Sequence edits at the interface of a nanobody and a TenI domain protein

The target is a thiamine phosphate synthase/TenI domain-containing protein from Bacillaceae.

Target sequence: MKLHLVTDGKHSSDLLISILADVHRYADAIHIREKDRSAGELAELVEILARKGVPKSKLIMNGRVDAAVRSGLAKVQLPAHGLPVKFVKEHYPYLGAGCSVHSVKEAIDREKDGADWLIAGHVFQTDSKNGLEPKGISFLQTICESVSIPVYAIGGVAPDVLPELKKLKVAGAAVMSYVFSADKPVDAAKELARKLKGGTADEDIL

Starting nanobody (VHH), numbered sequentially rather than by an antibody scheme: DVQLQESGGGLVQAGGSLRLSCAASGSISDQLFTGWWRQAPGKEREFVARINSKPRSYLADSVKGRFTISIDSAENTLALQMNRLKPEDTAVYYCFALDWDEYWGQGTQVTVSS

Backbone model:
Amino acid sequence: MKLHLVTDGKHSSDLLISILADVHRYADAIHIREKDRSAGELAELVEILARKGVPKSKLIMNGRVDAAVRSGLAKVQLPAHGLPVKFVKEHYPYLGAGCSVHSVKEAIDREKDGADWLIAGHVFQTDSKNGLEPKGISFLQTICESVSIPVYAIGGVAPDVLPELKKLKVAGAAVMSYVFSADKPVDAAKELARKLKGGTADEDIL
Amino acid sequence: DVQLQESGGGLVQAGGSLRLSCAASGSISDQLFTGWWRQAPGKEREFVARINSKPRSYLADSVKGRFTISIDSAENTLALQMNRLKPEDTAVYYCFALDWDEYWGQGTQVTVSS
Repeated sequence: MKLHLVTDGKHSSDLLISILADVHRYADAIHIREKDRSAGELAELVEILARKGVPKSKLIMNGRVDAAVRSGLAKVQLPAHGLPVKFVKEHYPYLGAGCSVHSVKEAIDREKDGADWLIAGHVFQTDSKNGLEPKGISFLQTICESVSIPVYAIGGVAPDVLPELKKLKVAGAAVMSYVFSADKPVDAAKELARKLKGGTADEDIL
Repeated sequence: DVQLQESGGGLVQAGGSLRLSCAASGSISDQLFTGWWRQAPGKEREFVARINSKPRSYLADSVKGRFTISIDSAENTLALQMNRLKPEDTAVYYCFALDWDEYWGQGTQVTVSS
């Protein structure tokens, strides 16, 4: 299973750059979700990350197609109420485009419109979604049975729920607060990566 | 890891056709999509076409109606059929696969003489 990390918009540029320079080694993708930054600020962030050794191929711009194009990124993640994926595919066919979905109907419609992957949520209970009921495993399973493109779980993903996700046909998980709100984001990301790989890493290395 | 190897490039007269092929060491259908880019001398690399395993394809405006992209799942190959070739189609053509990593072939030269 693949690990996606999603930034939470709560870190200064210097701190965020420091975190991502380390955690990228444990992730398959990093979604830059920084709502309060301009396209120019996002492009500068991407260039600094690249100079710090974060491959641009691991970077996914959330929502800001203009910033993705300016930065030479290959992938975007489209929020549920953002630019339609059909529009993005028509005008930027070279971009990989994922869609955030919150229902089975949305998942089916986004695939029909040309989405390359889906992030479905929120699946589990999480403190960052105050007052919202989680969608649960059956929601995620129904999406995986209804579409043929990769599906990633988001919302309340932590090490204790990973065995349950492994029983499904999900392509992986997207994690925001477990990593970016942790005291030690690198340790949190490393733990998730190891458990998604099946818990063979450190014991087999020794 | 996916290794990509192009074949089928060469010299062709304007108005002619070529078929490029790309063999992959790993499953093409496991990629988000696969495709073709090209680079003419002194120019930046440009998008030509992409396709996924469903299949759904997208082509650059400059090649629509002339080029066709396809996947052969049984042979695990990607193909680009290029018809009505023009001198401006002269470039090195690169096979490309996108997963959460990017994979590129070594390139194959296509030269279209007037």

All structures and outcomes described here are computed, and none has been confirmed by experiment.

1. F33L, in the binder's CDR1, is predicted to be strongly deleterious relative to the starting design. The original phenylalanine rests against target L95, G96 and D116, whereas the leucine variant cannot be placed reliably on the target. Since leucine is also hydrophobic, the site may need the broad, flat face of a ring.

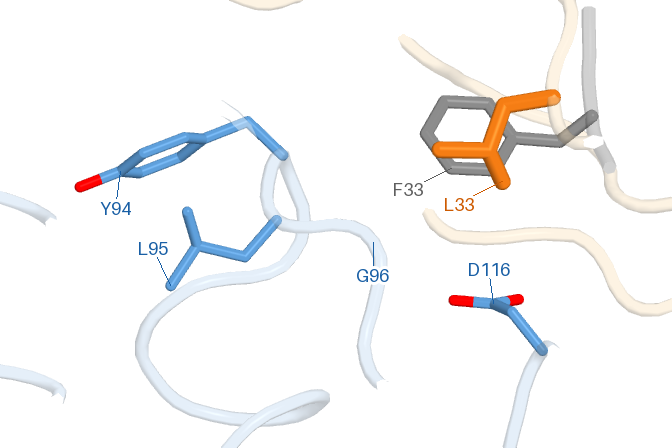
F33L beside target Y94, L95, G96 and D116, with the old side chain in gray, the new one in orange and target residues in blue. Here and below, any dashes link polar atoms that lie close in one sampled model; a bond that most other predictions lack is treated as absent in the text.

2. With F33I, the nanobody again falls far behind the starting design in the prediction. No dependable binding mode emerges to compare with the ring's contacts at target L95, G96 and D116. A differently branched aliphatic side chain appears to be no better a substitute, and F33 stays.

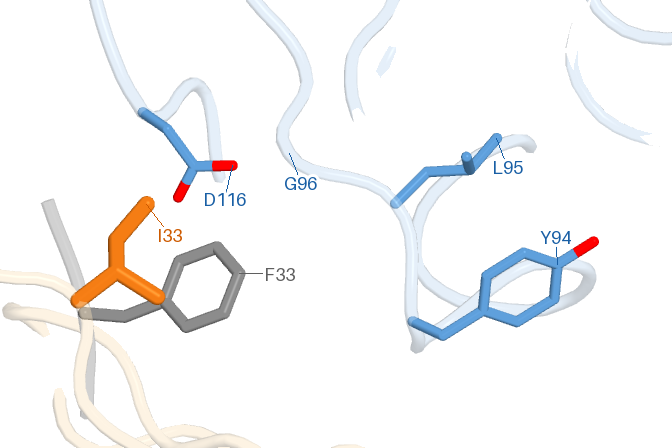
F33I with target Y94, L95, G96 and D116.

3. Pairing F33N with the CDR2 edit Y58L sharply decreases predicted affinity. The variant gives up both the ring at position 33 and the tyrosine lying against target K89 and P93, and its placement is uncertain. Lost aromatic packing is a plausible cause, although the share of each edit is unknown.

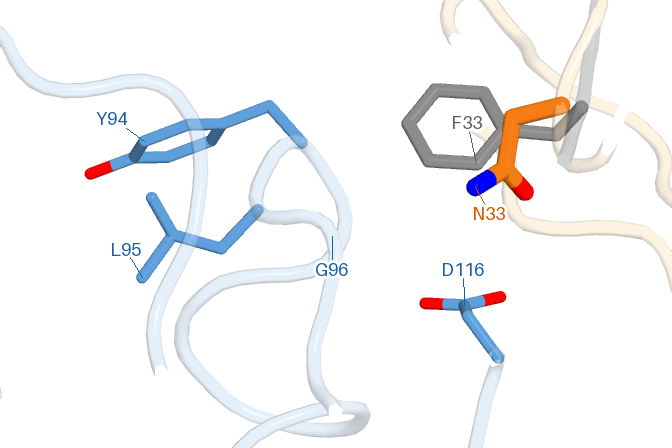
F33N near target Y94, L95, G96 and D116, with the variant superimposed on the earlier design's pose.

4. D99G, in CDR3, outperforms the starting design in silico and becomes the running best. The aspartate forms a salt bridge with target K2 and a backbone hydrogen bond to target K75. Glycine keeps only the latter, and binder W100 also loses contact with target I60. These losses do not explain the gain, which may instead reflect freer backbone geometry or the removal of a charge that is costly to desolvate.

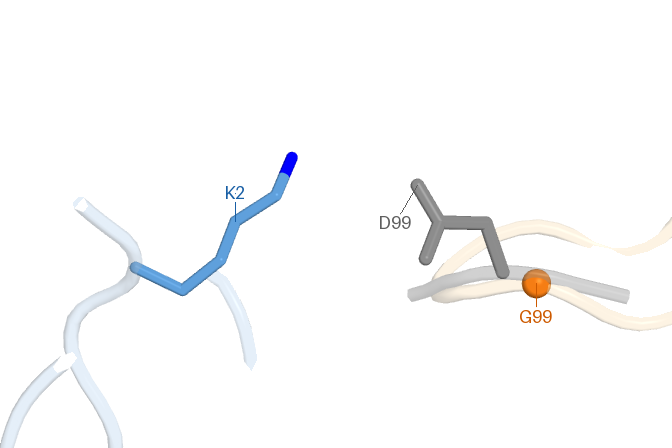
D99G and target K2.

5. Together, R50E in CDR2 and G99N in CDR3 are predicted to destabilize the complex severely. In the running best, R50 forms a salt bridge with target D116 and hydrogen bonds to the backbone of target P93 and L95, while G99 bonds to target K75. The variant has no well-defined placement. Glutamate cannot donate arginine's hydrogen bonds and would likely repel D116, but the loss of glycine may contribute too.

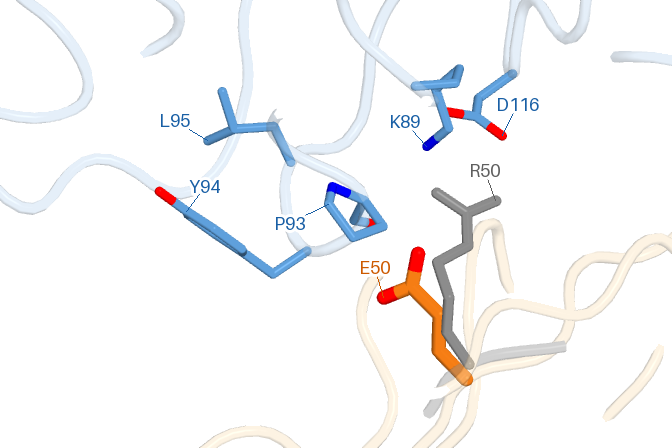
R50E among target K89, P93, Y94, L95 and D116.

6. The variant carrying F33W and the CDR2 edit R56L greatly underperforms in silico. It enlarges the ring that meets target L95, G96 and D116, and removes an arginine that touches target G114 and hydrogen bonds to the backbone of target K112. Either change could disturb the fit, and the modelled arrangement is too uncertain to distinguish them.

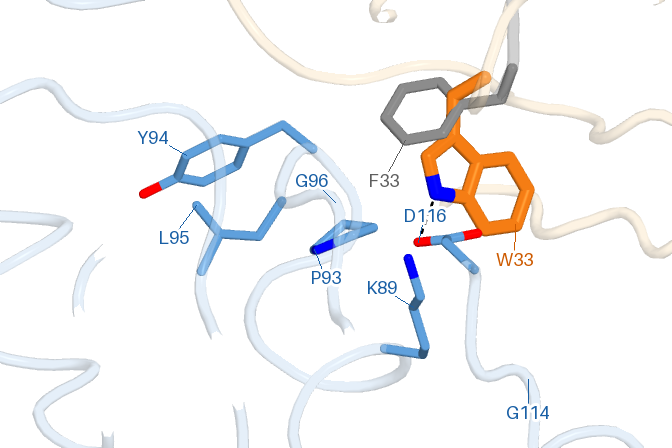
F33W with surrounding target residues, including K89, L95, G96 and D116.

7. Predicted affinity increases with K54A in CDR2, which is carried forward alongside D99G. The lysine, paired with target E111 in the starting design, instead lies against target S148 and bonds to its backbone in the D99G design. Alanine contacts E111, while binder N52 gains hydrogen bonds to target D116 and the A115 backbone, and binder L32 reaches target K75. The shorter side chain may let the loop settle closer.

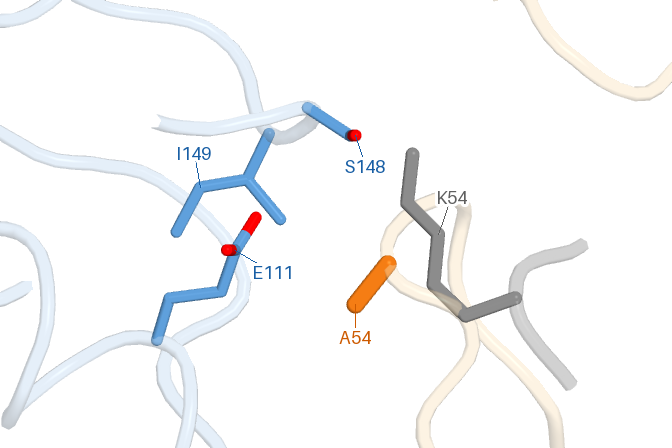
K54A with target E111, S148 and I149.

8. R50Y and Y58F, both in CDR2, come out far behind the running best in the prediction. Y50 hydrogen bonds to target K89, D116 and the backbone of P93 and L95, but cannot form arginine's salt bridge with D116. F58 loses the bond to the target D113 backbone and the contact with P93, and binder F33 parts from target L95. Neutral hydrogen bonds may be a poor replacement for the charge pair, though R50Y is not tested alone.

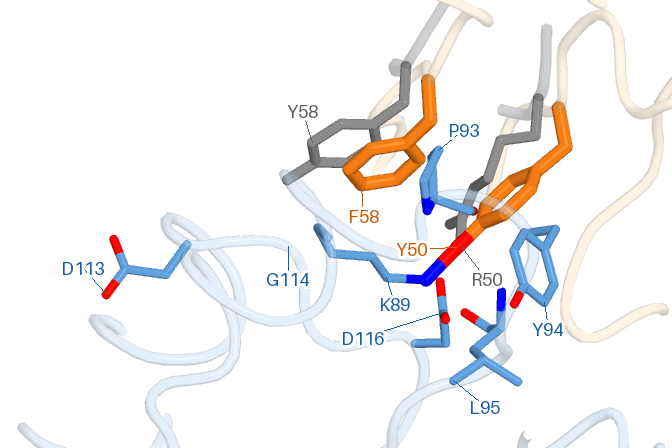
R50Y and Y58F with target residues including K89, P93, D113 and D116.

9. R56T is predicted to be neutral and is not retained. In the running best, the arginine only grazes target K112 and G114. Threonine sits against G114, while binder R50 loses its bond to the target L95 backbone. In this background, position 56 seems not to require a long, positive side chain.

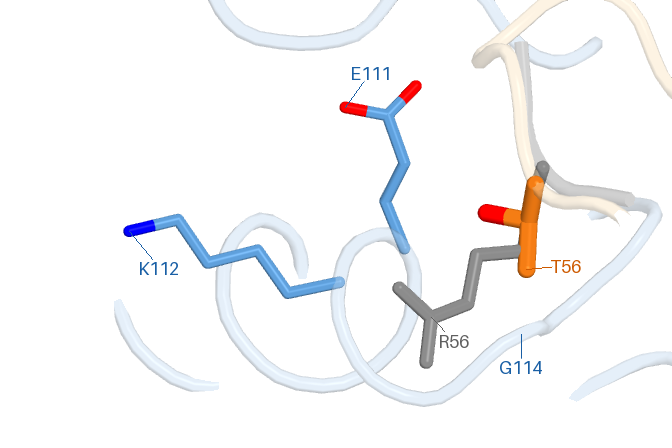
R56T beside target E111, K112 and G114.

10. Combining the CDR2 edits S53A and Y58F leaves predicted affinity essentially unchanged, and neither is kept. S53 only brushes target S148, I149 and P150, and alanine remains marginal. F58 still meets target K89 and G114 but loses P93 and the D113 backbone bond, and binder framework residue F47 loses target Y94. The Y58 hydroxyl thus appears dispensable, which points to R50Y as the likelier liability in variant 8.

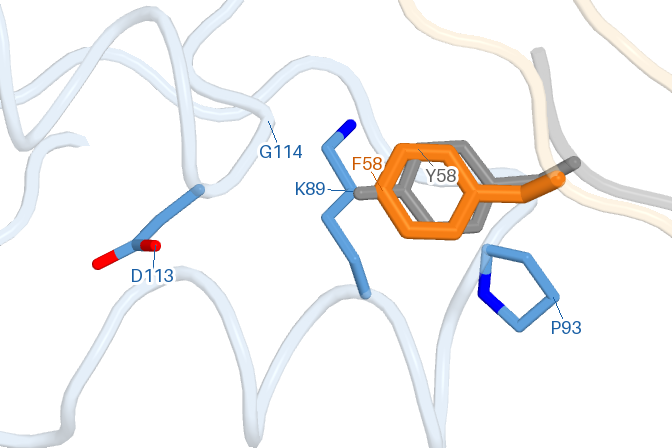
Y58F with target K89, P93, D113 and G114.

11. R56E with the CDR3 edit L98W is predicted to be highly deleterious. Position 56 stays peripheral, although its new negative charge lies near target E111. At position 98, leucine's contact with target K75 gives way to a tryptophan contact with A74. Binder F33 trades target L95 for D116, and binder Y58 loses target P93. Displacement by the bulky indole, charge repulsion or both could be responsible.

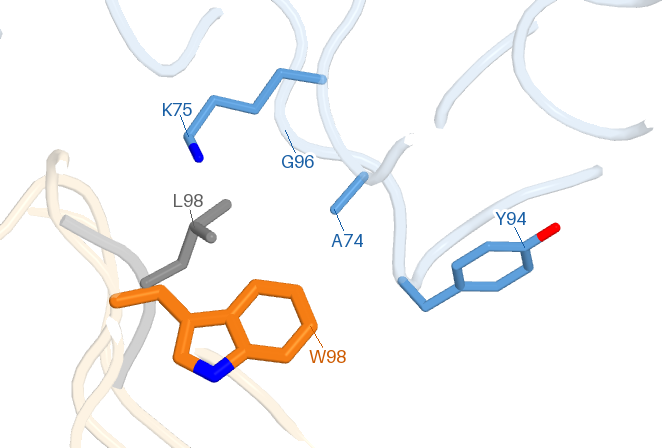
L98W near target A74, K75, Y94 and G96.

12. The CDR3 pair L98M and G99A comes out level with the running best in the prediction and is not adopted. Methionine preserves the contact with target K75, but alanine lacks glycine's backbone bond to that residue. Binder L32, F33 and W37 also lose their contacts with target K75, L95 and Y94, respectively. The contacts do not explain why these losses carry no evident cost.

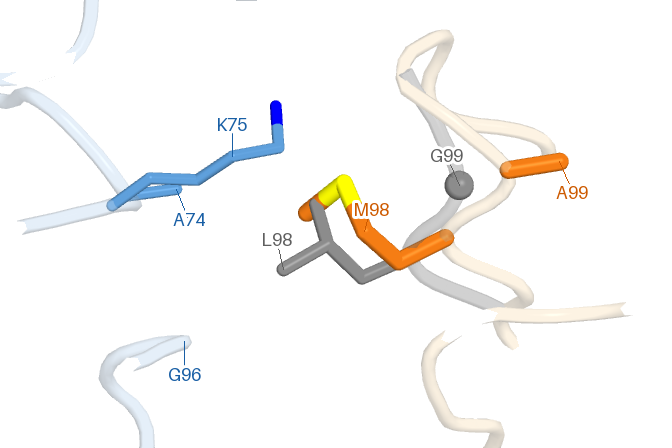
L98M and G99A with target A74, K75 and G96.

13. N52D in CDR2 together with L98M is predicted to stabilize the complex, and both join D99G and K54A in the running best. The flexible methionine reaches target A74 as well as K75. D52 loses asparagine's hydrogen bonds and brings a like charge close to target D116, yet binder R56 gains bonds to the backbone of target E111 and A115, and binder F33 regains D116. Meanwhile, binder L32, A54 and Y58 lose their links to target K75, E111 and D113, respectively. The benefit may arise from this wider rearrangement and cannot be assigned to either edit alone.

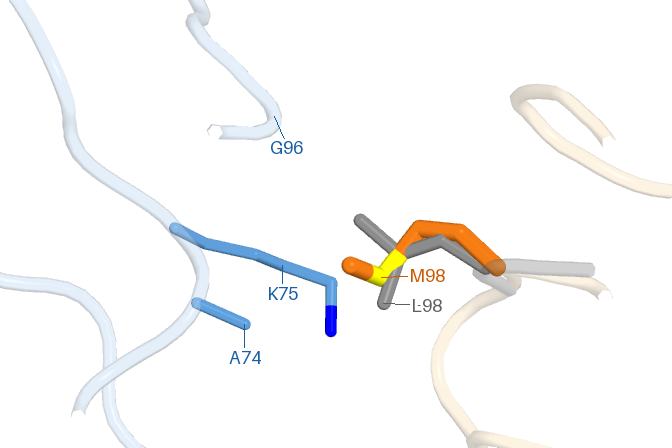
L98M beside target A74, K75 and G96.

14. G99D, which restores the starting residue, causes a large decrease in predicted affinity. The backbone bond to target K75 gives way to a glancing contact, the original salt bridge with target K2 does not return, and binder M98 loses target A74. Taken with variant 4, this suggests that aspartate suits this part of CDR3 poorly despite the nearby lysines.

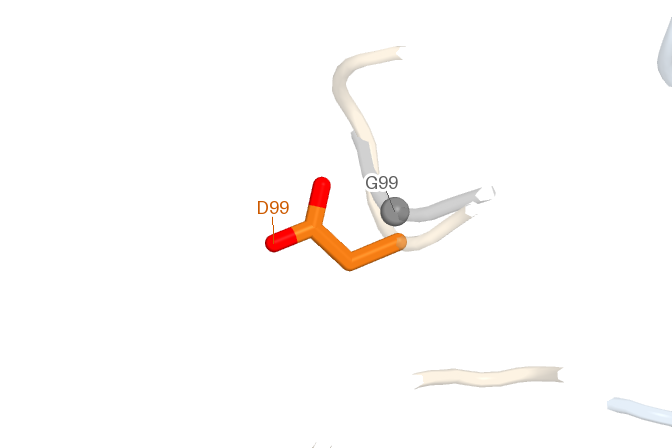
G99D in the binder, with no target residue close enough to be drawn.

15. T34V, in CDR1, performs on a par with the running best in silico and is not carried forward. Neither threonine nor the similarly shaped valine makes a persistent contact with the target, so exchanging a hydroxyl for a methyl group probably matters little to the interface.

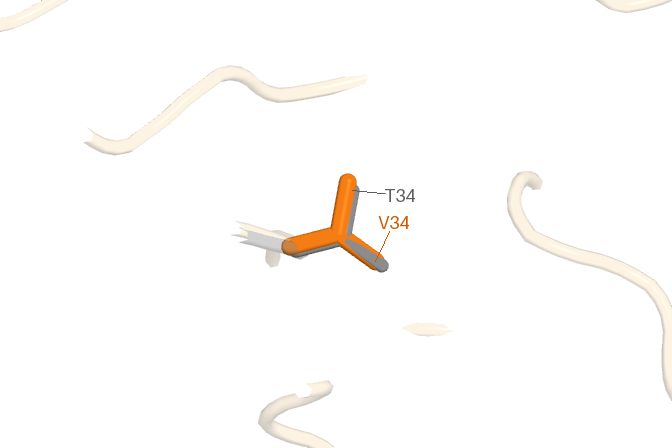
T34V in the binder, with no target residue near enough to show.

16. F33W combined with Y58F underperforms by a wide margin in silico. Where phenylalanine fits against target L95, G96 and D116, tryptophan only skims Y94, G96 and D116. F58 keeps target K89 but loses P93. Because Y58F is tolerated in variant 10, the larger ring at position 33 is the more likely cause.

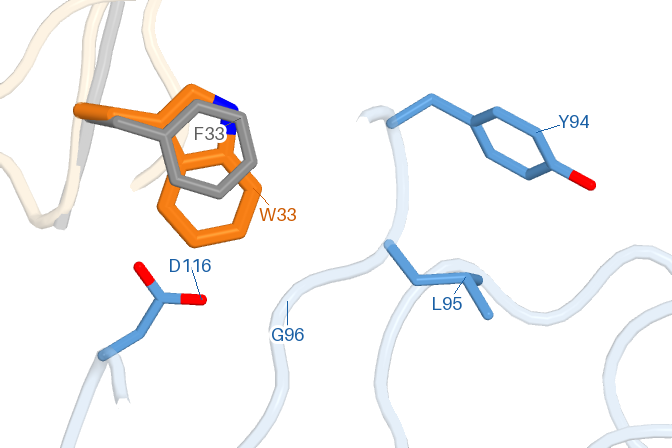
F33W near target Y94, L95, G96 and D116.

17. F33W alone is predicted to destabilize the complex substantially. Here tryptophan meets the same target residues as phenylalanine, namely L95, G96 and D116, although binder M98 loses target A74. The contacts hardly account for so large a penalty. Given the results with leucine and isoleucine, the site seems to select for the particular size and shape of a phenyl ring.

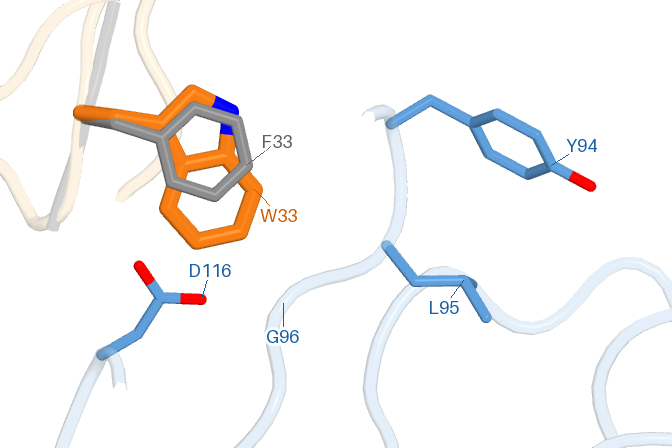
The single edit F33W with target Y94, L95, G96 and D116.

18. Predicted affinity decreases steeply with L32Q in CDR1. Both leucine and glutamine lie against target W117, so a change of partner does not explain the result. A polar amide may pay a desolvation cost against the indole that leucine avoids, and L32 is retained.

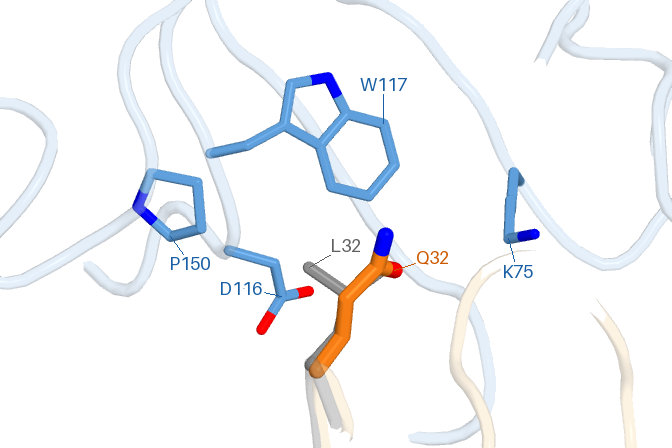
L32Q with target K75, D116, W117 and P150.

The best design overall is variant 13, which carries N52D, K54A, L98M and D99G. It comes out far ahead of the starting design in the prediction, and its interface is modelled with confidence.

Final sequence: DVQLQESGGGLVQAGGSLRLSCAASGSISDQLFTGWWRQAPGKEREFVARIDSAPRSYLADSVKGRFTISIDSAENTLALQMNRLKPEDTAVYYCFAMGWDEYWGQGTQVTVSS

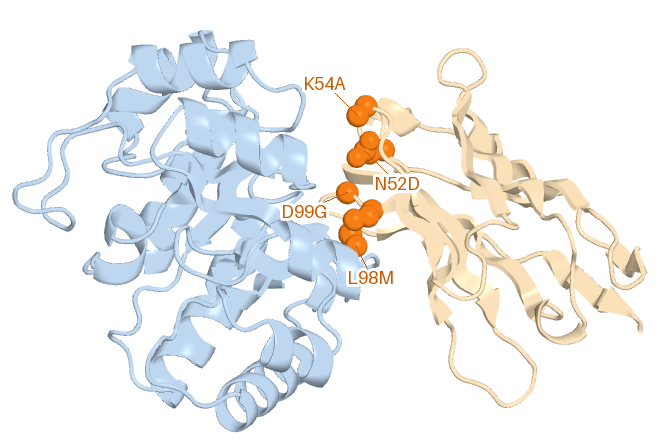
The whole final complex, with the target in pale blue, the binder in pale orange and the side chains that differ from the start as orange spheres.

For this target, the predictions favor closely fitted nonpolar side chains in CDR1: leucine at position 32 against target W117, and phenylalanine at position 33 against target L95, G96 and D116. In CDR2 they favor arginine at position 50, which engages target D116 and the backbone of P93 and L95, although it is only ever replaced alongside another edit. Alanine is preferred to lysine at position 54, and either tyrosine or phenylalanine appears acceptable at position 58, beside target K89. Positions 34 and 53 seem to tolerate conservative changes, and position 56 accepts threonine in the background tested.

In CDR3, the predictions favor glycine at position 99 and leucine or methionine at position 98 against target K75, with methionine coming out ahead in combination with binder D52. Binder W100 nestles among target K2, H4, A29, I60, K75, W117 and Y152, while framework residues W37 and F47 cover the target's P93–Y94 loop. These aromatic residues look important in the model, but no variant tests them.

The predictions disfavor glutamine at binder position 32, aliphatic or larger replacements for F33, and aspartate at position 99. On the weaker evidence of paired edits, they also argue against removing the positive charge at position 50 and against combining an acidic residue at position 56 with a bulky one at position 98.